# Heavy-chain substitutions in an antibody Fv against a nitrogenase subunit

Target, from the Streptosporangium nitrogenase molybdenum-iron protein alpha/beta subunit: MTDIADEIADWLYPTIEREMNGAQVLAKDGDLLRNLGEKTLGPGGGERFIDHISGSSQVKLNIIQRYLATRETVVAFRERIASGEPLSTEDTLAFTRATIRDETLSEVLSYLAAGYYLRPGFREEWRPTPP

Starting Fv: VH: QVQLVQSGAEVKKPGASVKVSCKASGYRVTFYDINWVRQATGQGLEWMGWMSMRNGNTGYAQKFQGRVTMTRNTSISTAYMELSSLRSEDTAVYYCARSLPVFPLFGDSRMDVWGQGTTVTVSS VL: QSVLTQPPSVSAAPGQKVTISCSGSSSKIENAYIYWYQQLPGTAPKLLIYSNNKRASGIPDRFSGSKSGTSATLGITGLQTGDEADYYCGTLLLGDEYYTVFGGGTKLTVL

Computed backbone of the complex, before any changes:
């Protein structure tokens, strides 16, 4: 059974990469976007808009990377427990903290994905569930 | 568990090529890069280049540009490094190591998991 | 003319502390992250320290890292015979593309 947060990461990471790459293409061939941005956003506005898309995408990708690292930690602890290994007090605390972080980042991924609900391949079951 | 398992030792003659494999398991391989690092006997670590497991993009160290080719087969979670026109100086242990992709805002490319190494001996 | 320079060797007795330096030759290193690797005899390198001063998972707190300007330091306290290894600093730099450099390595002997 596939975890919803893992499904989201698999779809969302390349979706955001395509967004970032698309911004780079527009910037290189971007007289139209820059000209429109200046009329709408003022002098230099188009360039700042393109830069914001690139920067925002990098932040979102980094957030997904932190989810992946946290999930690996949780899985590693679960494998140690499944093998019969007793956890020290320090390891038990670390496992508890990693589990809480994993739950939080899984929720964050749902909210990030919801911003892309119009992109091909978005699934309705990914929508965040209110607390 | 997260691990990288490399192919076995190779003995080659000068002028030949070698292709080392690195099979990943226990993690989501398409979210990481694979680096290749070599170490001649008694010497330090020498970075050869990186490859994205997602799209196959590569960056090679200048010293190896034109002789190294890095490829992958994502269906079997395996990265490959091929070094051509071998010389005796290429005798070394070759390691693969994973890292997260680098973004300009977040320039930390730590190599947190390493393969066991593959010894390549180039001799007449 | 190494980009990162380490002493070739250091030694100390069990229980003592030792520091290993890593000196950068380029101003680009001032804003770069330094990481440290341990290589026990006959084994692959293992990540000890990342982002200048953060310990990798499973690394005891007797290992520490710091960085000031273009110089970085690995500190090891409470030395054990099992700490006898080669230690490498490394960083990521930008030329035409991103590339990784390692220091020359430091052999730690525990006497």
């Amino acid at each position: 059974m596939t975890d919803i947060a893992d499904e989201i990461a698999d779809w969302l990471y390349p979706t955001i990469e395509r967004e970032m790459n698309g911004a780079q293409v527009l910037a290189k061939d971007g007289d139209l976007l820059r000209n429109l941005g200046e009329k709408t956003l003022g002098p230099g506005g188009g360039e700042r808009f393109i830069d914001h898309i690139s920067g925002s995408s990098q932040v979102k990708l980094n957030i997904i990377q932190r989810y992946l690292a946290t999930r690996e930690t949780v899985v590693a602890f679960r494998e140690r427990i499944a093998s019969g290994e007793p956890l020290s007090t320090e390891d038990t605390l670390a496992f508890t903290r990693a589990t809480i972080r994993d739950e939080t980042l899984s929720e964050v991924l749902s909210y990030l994905a919801a911003g892309y609900y119009l992109r091909p391949g978005f699934r309705e079951e990914w929508r965040p569930t209110p607390p | 568990q997260v691990q990288l398992v490399q192919s076995g030792a190779e003995v080659k003659k000068p002028g030949a090529s070698v292709k080392v494999s690195c099979k990943a398991s226990g993690y989501r391989v398409t979210f990481y890069d694979i680096n290749w690092v070599r170490q001649a006997t008694g010497q330090g670590l020498e970075w050869m280049g990186w490859m994205s497991m997602r799209n196959g993009n590569t960056g090679y160290a200048q010293k190896f540009q034109g002789r190294v080719t890095m490829t992958r087969n994502t269906s079997i979670s395996t990265a490959y490094m091929e070094l051509s026109s071998l010389r005796s100086e290429d005798t070394a242990v070759y390691y693969c190591a994973r890292s997260l992709p680098v973004f300009p805002l977040f320039g930390d490319s730590r190599m947190d998991v390493w393969g066991q190494g593959t010894t390549v001996t180039v001799s007449s | 003319q190494s980009v990162l320079t380490q002493p070739p060797s250091v030694s100390a007795a069990p229980g003592q502390k030792v520091t290993i330096s890593c000196s950068g030759s380029s101003s680009k290193i001032e804003n770069a992250y330094i990481y440290w690797y341990q290589q026990l005899p006959g084994t692959a390198p293992k990540l000890l320290i990342y982002s200048n001063n953060k310990r990798a998972s499973g690394i005891p707190d007797r290992f520490s890292g710091s960085k000031s300007g273009t110089s970085a330091t690995l500190g090891i306290t409470g030395l054990q015979t099992g700490d006898e290894a080669d230690y490498y600093c490394g960083t990521l730099l930008l030329g035409d593309e991103y590339y990784t450099v390692f220091g020359g390595g430091t052999k730690l002997t525990v006497l």

Every structure and binding outcome described here was predicted computationally, and none was measured. Numbering is sequential along each chain.

The site was largely helical, and the starting Fv engaged it through the heavy chain. Heavy-chain Arg28 formed salt bridges with target Asp6 and Asp10, as did heavy-chain Arg54 with target Glu17 and heavy-chain Arg98 with target Glu72. Heavy-chain Phe31 rested on target Ala9, Tyr13 and Leu68, while CDR-H3 lay along the target from Gly55 to Gln65. Each mutant was compared with the parent sequence, meaning the best design up to that point.

## F103D

With heavy-chain F103D, predicted affinity fell sharply. This CDR-H3 phenylalanine had lain against target Gln58 and Leu61, and the mutant could not be placed reliably. A short, charged side chain was probably a poor cover for that partly nonpolar surface.

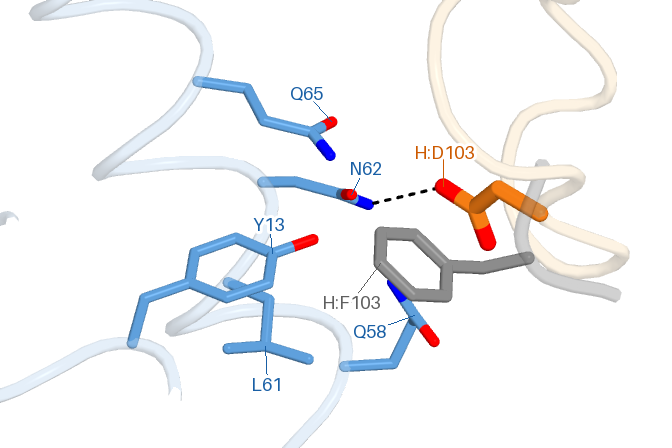
Heavy-chain F103D, with the old side chain gray, the new one orange, and target Tyr13, Gln58, Leu61, Asn62 and Gln65 blue. The close-ups each come from a single predicted structure, whose polar contacts are dashed; a bond that most other predictions lack is treated as absent in the text.

## R98N, L100T and F106P

The heavy-chain R98N, L100T and F106P mutant was predicted to bind far more weakly. Arg98 had paired with target Glu72, Leu100 had contacted target Gln65, and Phe106 had covered target Gln58, Val59 and Asn62. No dependable binding geometry emerged, possibly because CDR-H3 lost a charge and a ring together.

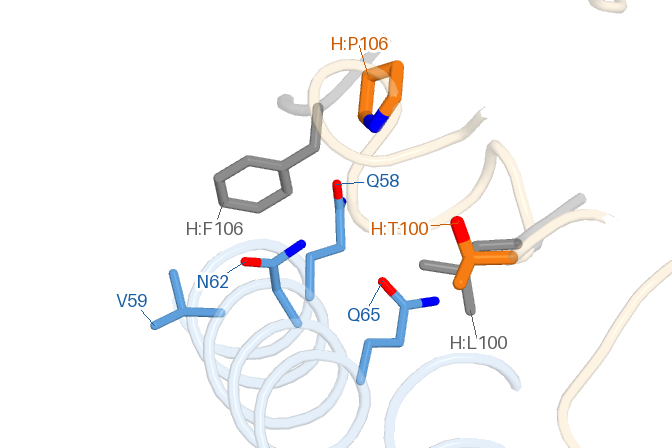
Heavy-chain F106P and L100T, overlaid on the parent's pose, with target Gln58, Val59, Asn62 and Gln65.

## L100N and L105F

Heavy-chain L100N with L105F decreased predicted affinity. Leu100 had contacted target Gln65, while Leu105 had rested on target Gly55 and Gln58, with a backbone hydrogen bond to the latter. The mutant's placement was too uncertain to reveal the cause.

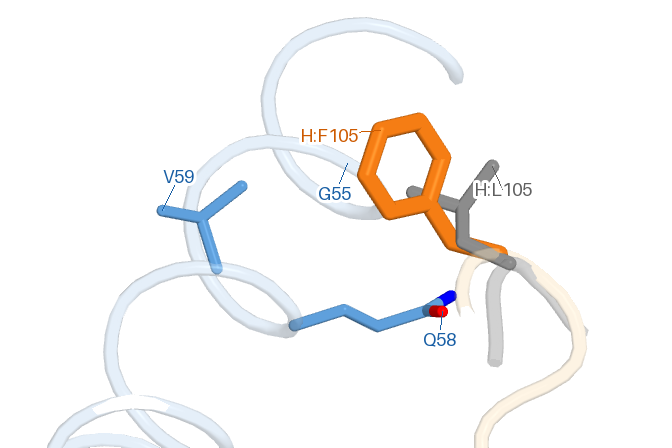
Heavy-chain L105F with target Gly55, Gln58 and Val59.

## L100H

Heavy-chain L100H left predicted affinity about the same. Histidine stayed against target Gln65 and hydrogen-bonded to it, as did the heavy-chain Phe31 backbone. These bonds may only have replaced bonds to water, and the parent sequence was retained.

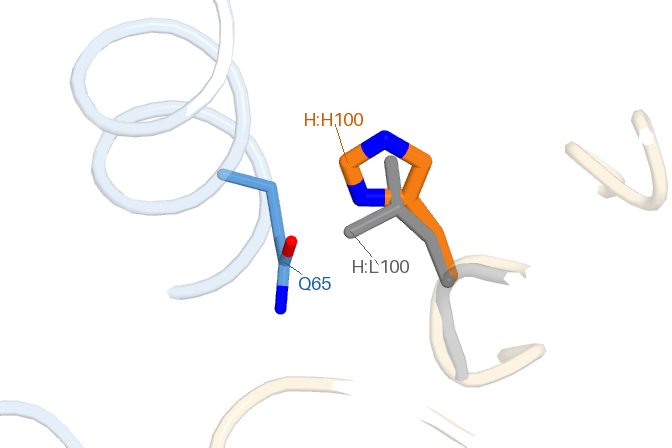
Heavy-chain L100H beside target Gln65.

## L100T

Alone, heavy-chain L100T was expected neither to help nor to hurt, and was not kept. Threonine only grazed target Gln65, which gained a bond to the heavy-chain Phe31 backbone. This suggested that the earlier triple mutant's loss involved R98N, F106P or both.

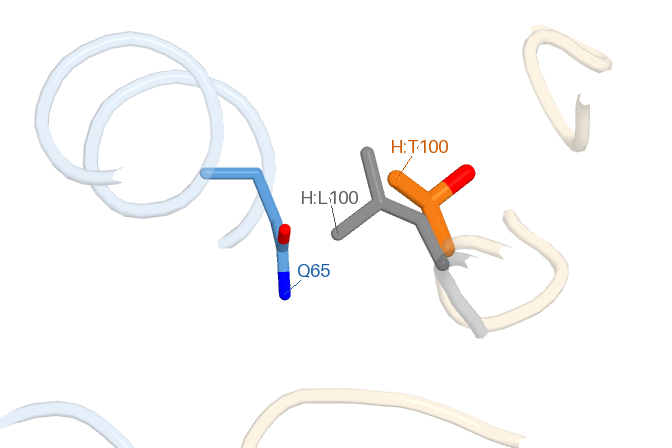
Heavy-chain L100T beside target Gln65.

## T30K

Predicted affinity rose with heavy-chain T30K. This CDR-H1 threonine had made no consistent contact, whereas lysine formed a salt bridge with target Asp10. The heavy-chain Pro101 backbone also gained a hydrogen bond to target Gln65, while heavy-chain Arg28 lost one to the backbone of target Asp6. A long, positive side chain plausibly suited the acidic patch, though the other shifts may have contributed. This mutant became the parent sequence.

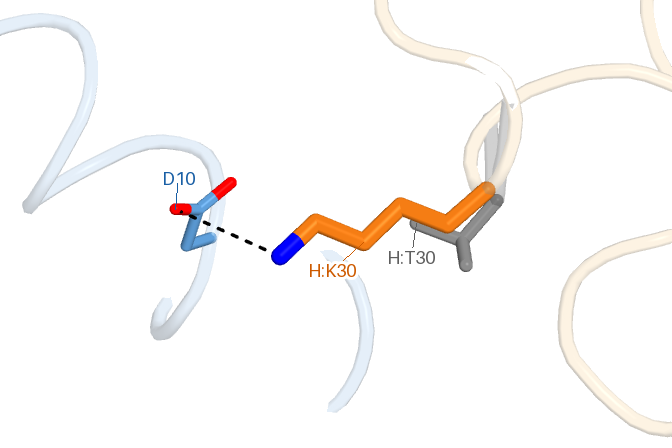
Heavy-chain T30K with target Asp10.

## R54S and L100P

Together, heavy-chain R54S and L100P were expected to hurt. In CDR-H2, serine reduced the salt bridge with target Glu17 to a hydrogen bond. Proline scarcely reached target Gln65, whose backbone partner switched from heavy-chain Pro101 to Phe31. Either lost charge pairing or a changed loop shape could have been responsible.

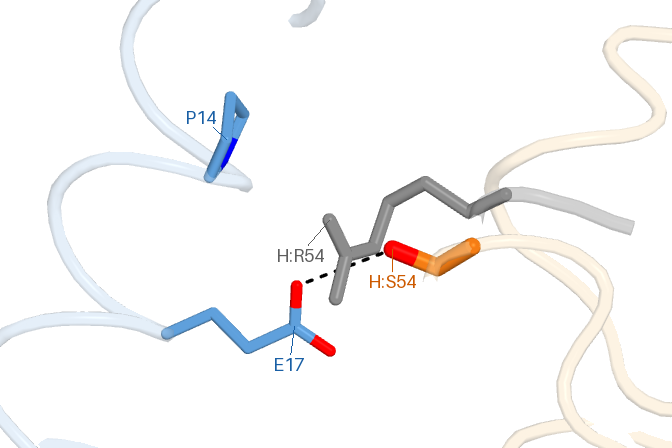
Heavy-chain R54S with target Pro14 and Glu17.

## Y27H and P104H

The heavy-chain Y27H and P104H mutant was predicted to bind more weakly. His27 met target Glu72 more fully than tyrosine had, but His104 kept little of proline's contact with target Gln58. Heavy-chain Phe103 also left target Met20, which it contacted in the parent sequence. Looser CDR-H3 packing may have outweighed hydrogen bonds gained elsewhere.

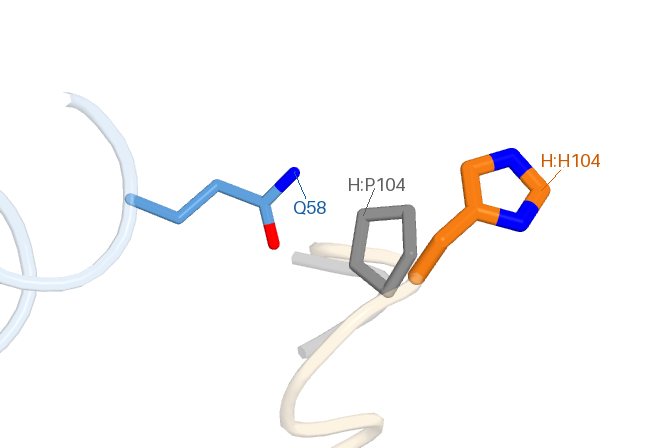
Heavy-chain P104H beside target Gln58.

## K30E, D33N and P104L

Heavy-chain K30E, D33N and P104L left predicted affinity essentially unchanged and were not adopted. Glu30 put a negative charge near target Asp10, position 33 remained out of steady contact, and Leu104 only brushed target Gln58. The contacts did not explain this tolerance, which cautioned against treating the Lys30 salt bridge as essential.

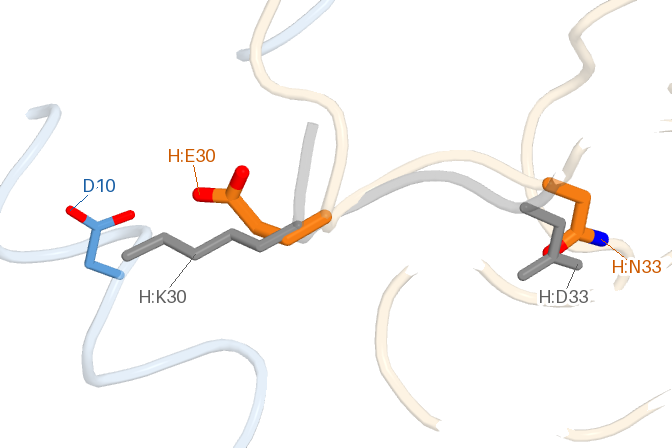
Heavy-chain K30E and D33N with target Asp10.

## K30T, M53G and G107L

Predicted affinity decreased greatly with heavy-chain K30T, M53G and G107L. The salt bridge to target Asp10 disappeared, but positions 53 and 107 had no consistent target contact before or after. Since the preceding mutant had tolerated losing that bridge, adding or removing glycine may have mattered through loop flexibility.

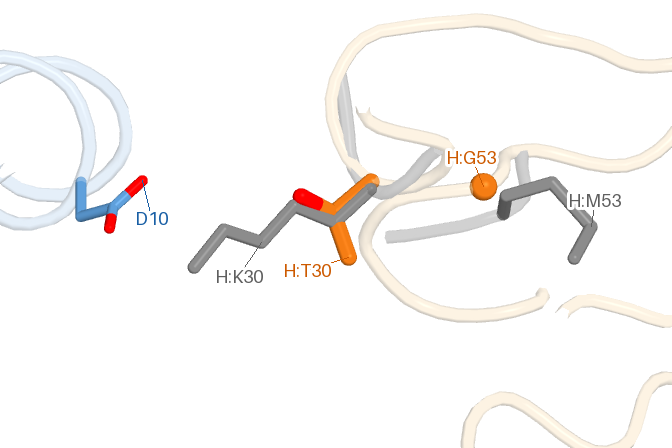
Heavy-chain K30T and M53G with target Asp10.

## R28K, F103G and L105T

Combining heavy-chain R28K, F103G and L105T was expected to hurt severely. Arg28 had bridged target Asp6 and Asp10, Phe103 had covered target Met20, Gln58 and Leu61, and Leu105 had held target Gln58. As with F103D, no reliable complex was obtained, consistent with a need for the ring, although its role was not isolated here.

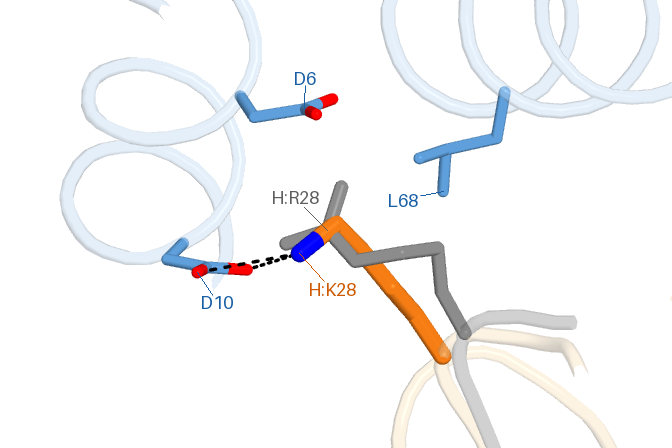
Heavy-chain R28K with target Asp6, Asp10 and Leu68.

## L100F and L105P

The heavy-chain L100F and L105P mutant was predicted to bind more tightly. Where Leu100 had contacted only target Gln65, phenylalanine also reached Leu68 and Ala69. Pro105 gave up the backbone bond and most of the contact with target Gln58, while heavy-chain Phe103 gained target Tyr13. Broader nonpolar burial was a likely cause, though proline may also have shaped the loop. Both substitutions entered the parent sequence.

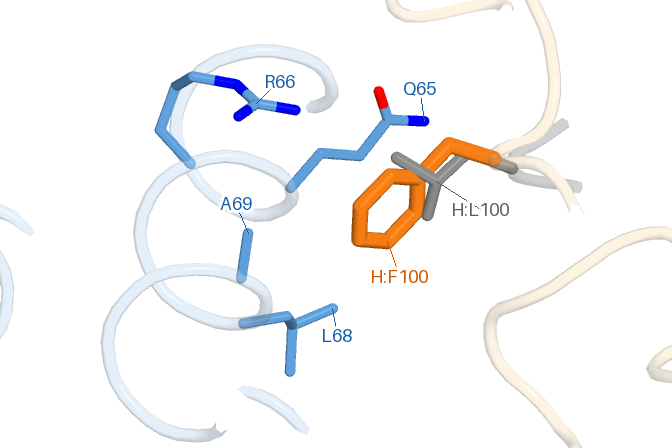
Heavy-chain L100F with target Gln65, Arg66, Leu68 and Ala69.

## D33N, F106L and G107A

Heavy-chain D33N, F106L and G107A increased predicted affinity. Phe106 had rested on target Asn62 and bonded to it through the backbone, and Gly107 had grazed it, yet none of the new residues made steady target contact. The contacts therefore left the gain unexplained. All three substitutions were carried forward.

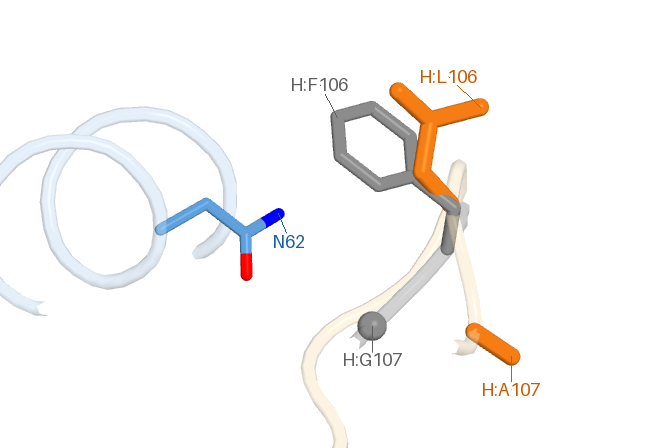
Heavy-chain F106L and G107A with target Asn62.

## F100N

Predicted affinity fell steeply with heavy-chain F100N. Asparagine lost target Leu68 and Ala69 and hardly reached Gln65, which also lost its bond to the heavy-chain Pro101 backbone. This single substitution isolated the importance of Phe100, probably as a cover for the nonpolar patch.

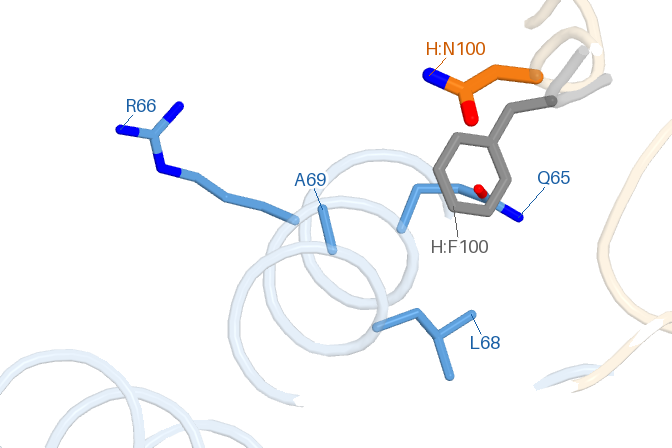
Heavy-chain F100N with target Gln65, Arg66, Leu68 and Ala69.

## F31W, F103Y and P104L

The heavy-chain F31W, F103Y and P104L mutant was predicted to bind much more weakly. Trp31 added contact with target Asp10, and Leu104 settled against target Gln58 and Val59. Tyr103 hydrogen-bonded to target Tyr13 and Glu17 but lost contact with Gln65 and the backbone bond to Asn62. The larger side chains may have disturbed the fit, but the contacts offered no clear explanation.

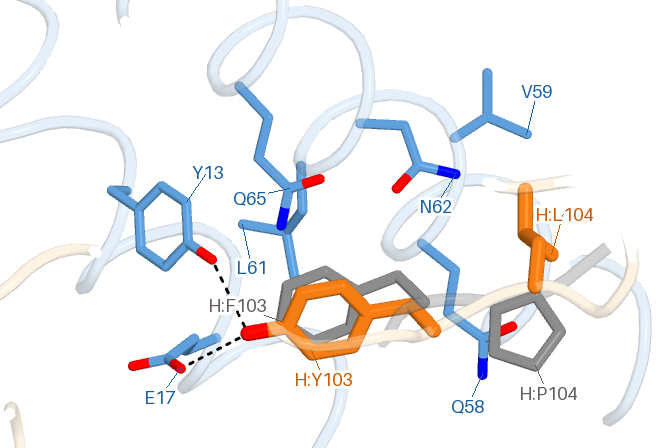
Heavy-chain F103Y and P104L with target residues including Tyr13, Glu17, Gln58, Val59 and Asn62.

## Final design

The best design carried heavy-chain T30K, D33N, L100F, L105P, F106L and G107A, and was predicted to bind far more tightly than the starting Fv. Its interface was modelled with confidence and showed no light-chain contacts.

Final Fv: VH: QVQLVQSGAEVKKPGASVKVSCKASGYRVKFYNINWVRQATGQGLEWMGWMSMRNGNTGYAQKFQGRVTMTRNTSISTAYMELSSLRSEDTAVYYCARSFPVFPPLADSRMDVWGQGTTVTVSS VL: QSVLTQPPSVSAAPGQKVTISCSGSSSKIENAYIYWYQQLPGTAPKLLIYSNNKRASGIPDRFSGSKSGTSATLGITGLQTGDEADYYCGTLLLGDEYYTVFGGGTKLTVL

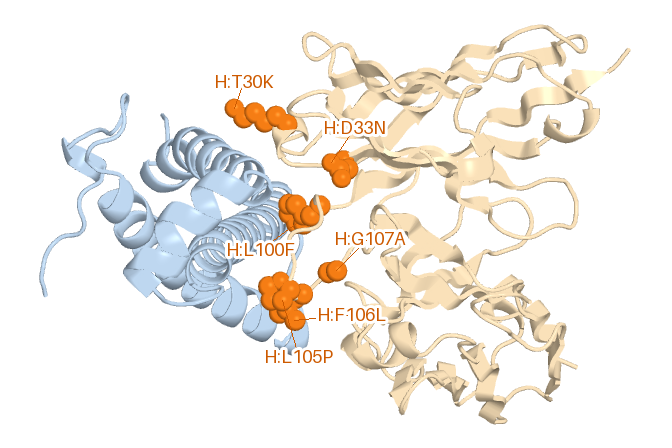
The final complex, with the target pale blue, the binder pale orange and side chains that differ from the start as orange spheres.

## What the target wanted from a binder

The predictions favored a core of heavy-chain phenylalanines: Phe100 on target Gln65, Leu68 and Ala69, and Phe103 on target Tyr13, Met20, Gln58, Leu61 and Gln65. Heavy-chain Phe31 covered target Ala9, Tyr13 and Leu68, but was never changed alone.

Around this core they favored positive heavy-chain residues facing the target's acids: Arg28 at Asp6 and Asp10, Arg54 at Glu17, Arg98 at Glu72 and, less strictly, Lys30 at Asp10. Support for the arginines came only from combined substitutions.

The predictions argued most clearly against replacing heavy-chain Phe100 or Phe103 with small polar side chains, and also against enlarging positions 31, 103 and 104 together. Heavy-chain positions 105 and 106 could give up contact in some combinations, and extra hydrogen bonds did not reliably raise predicted affinity.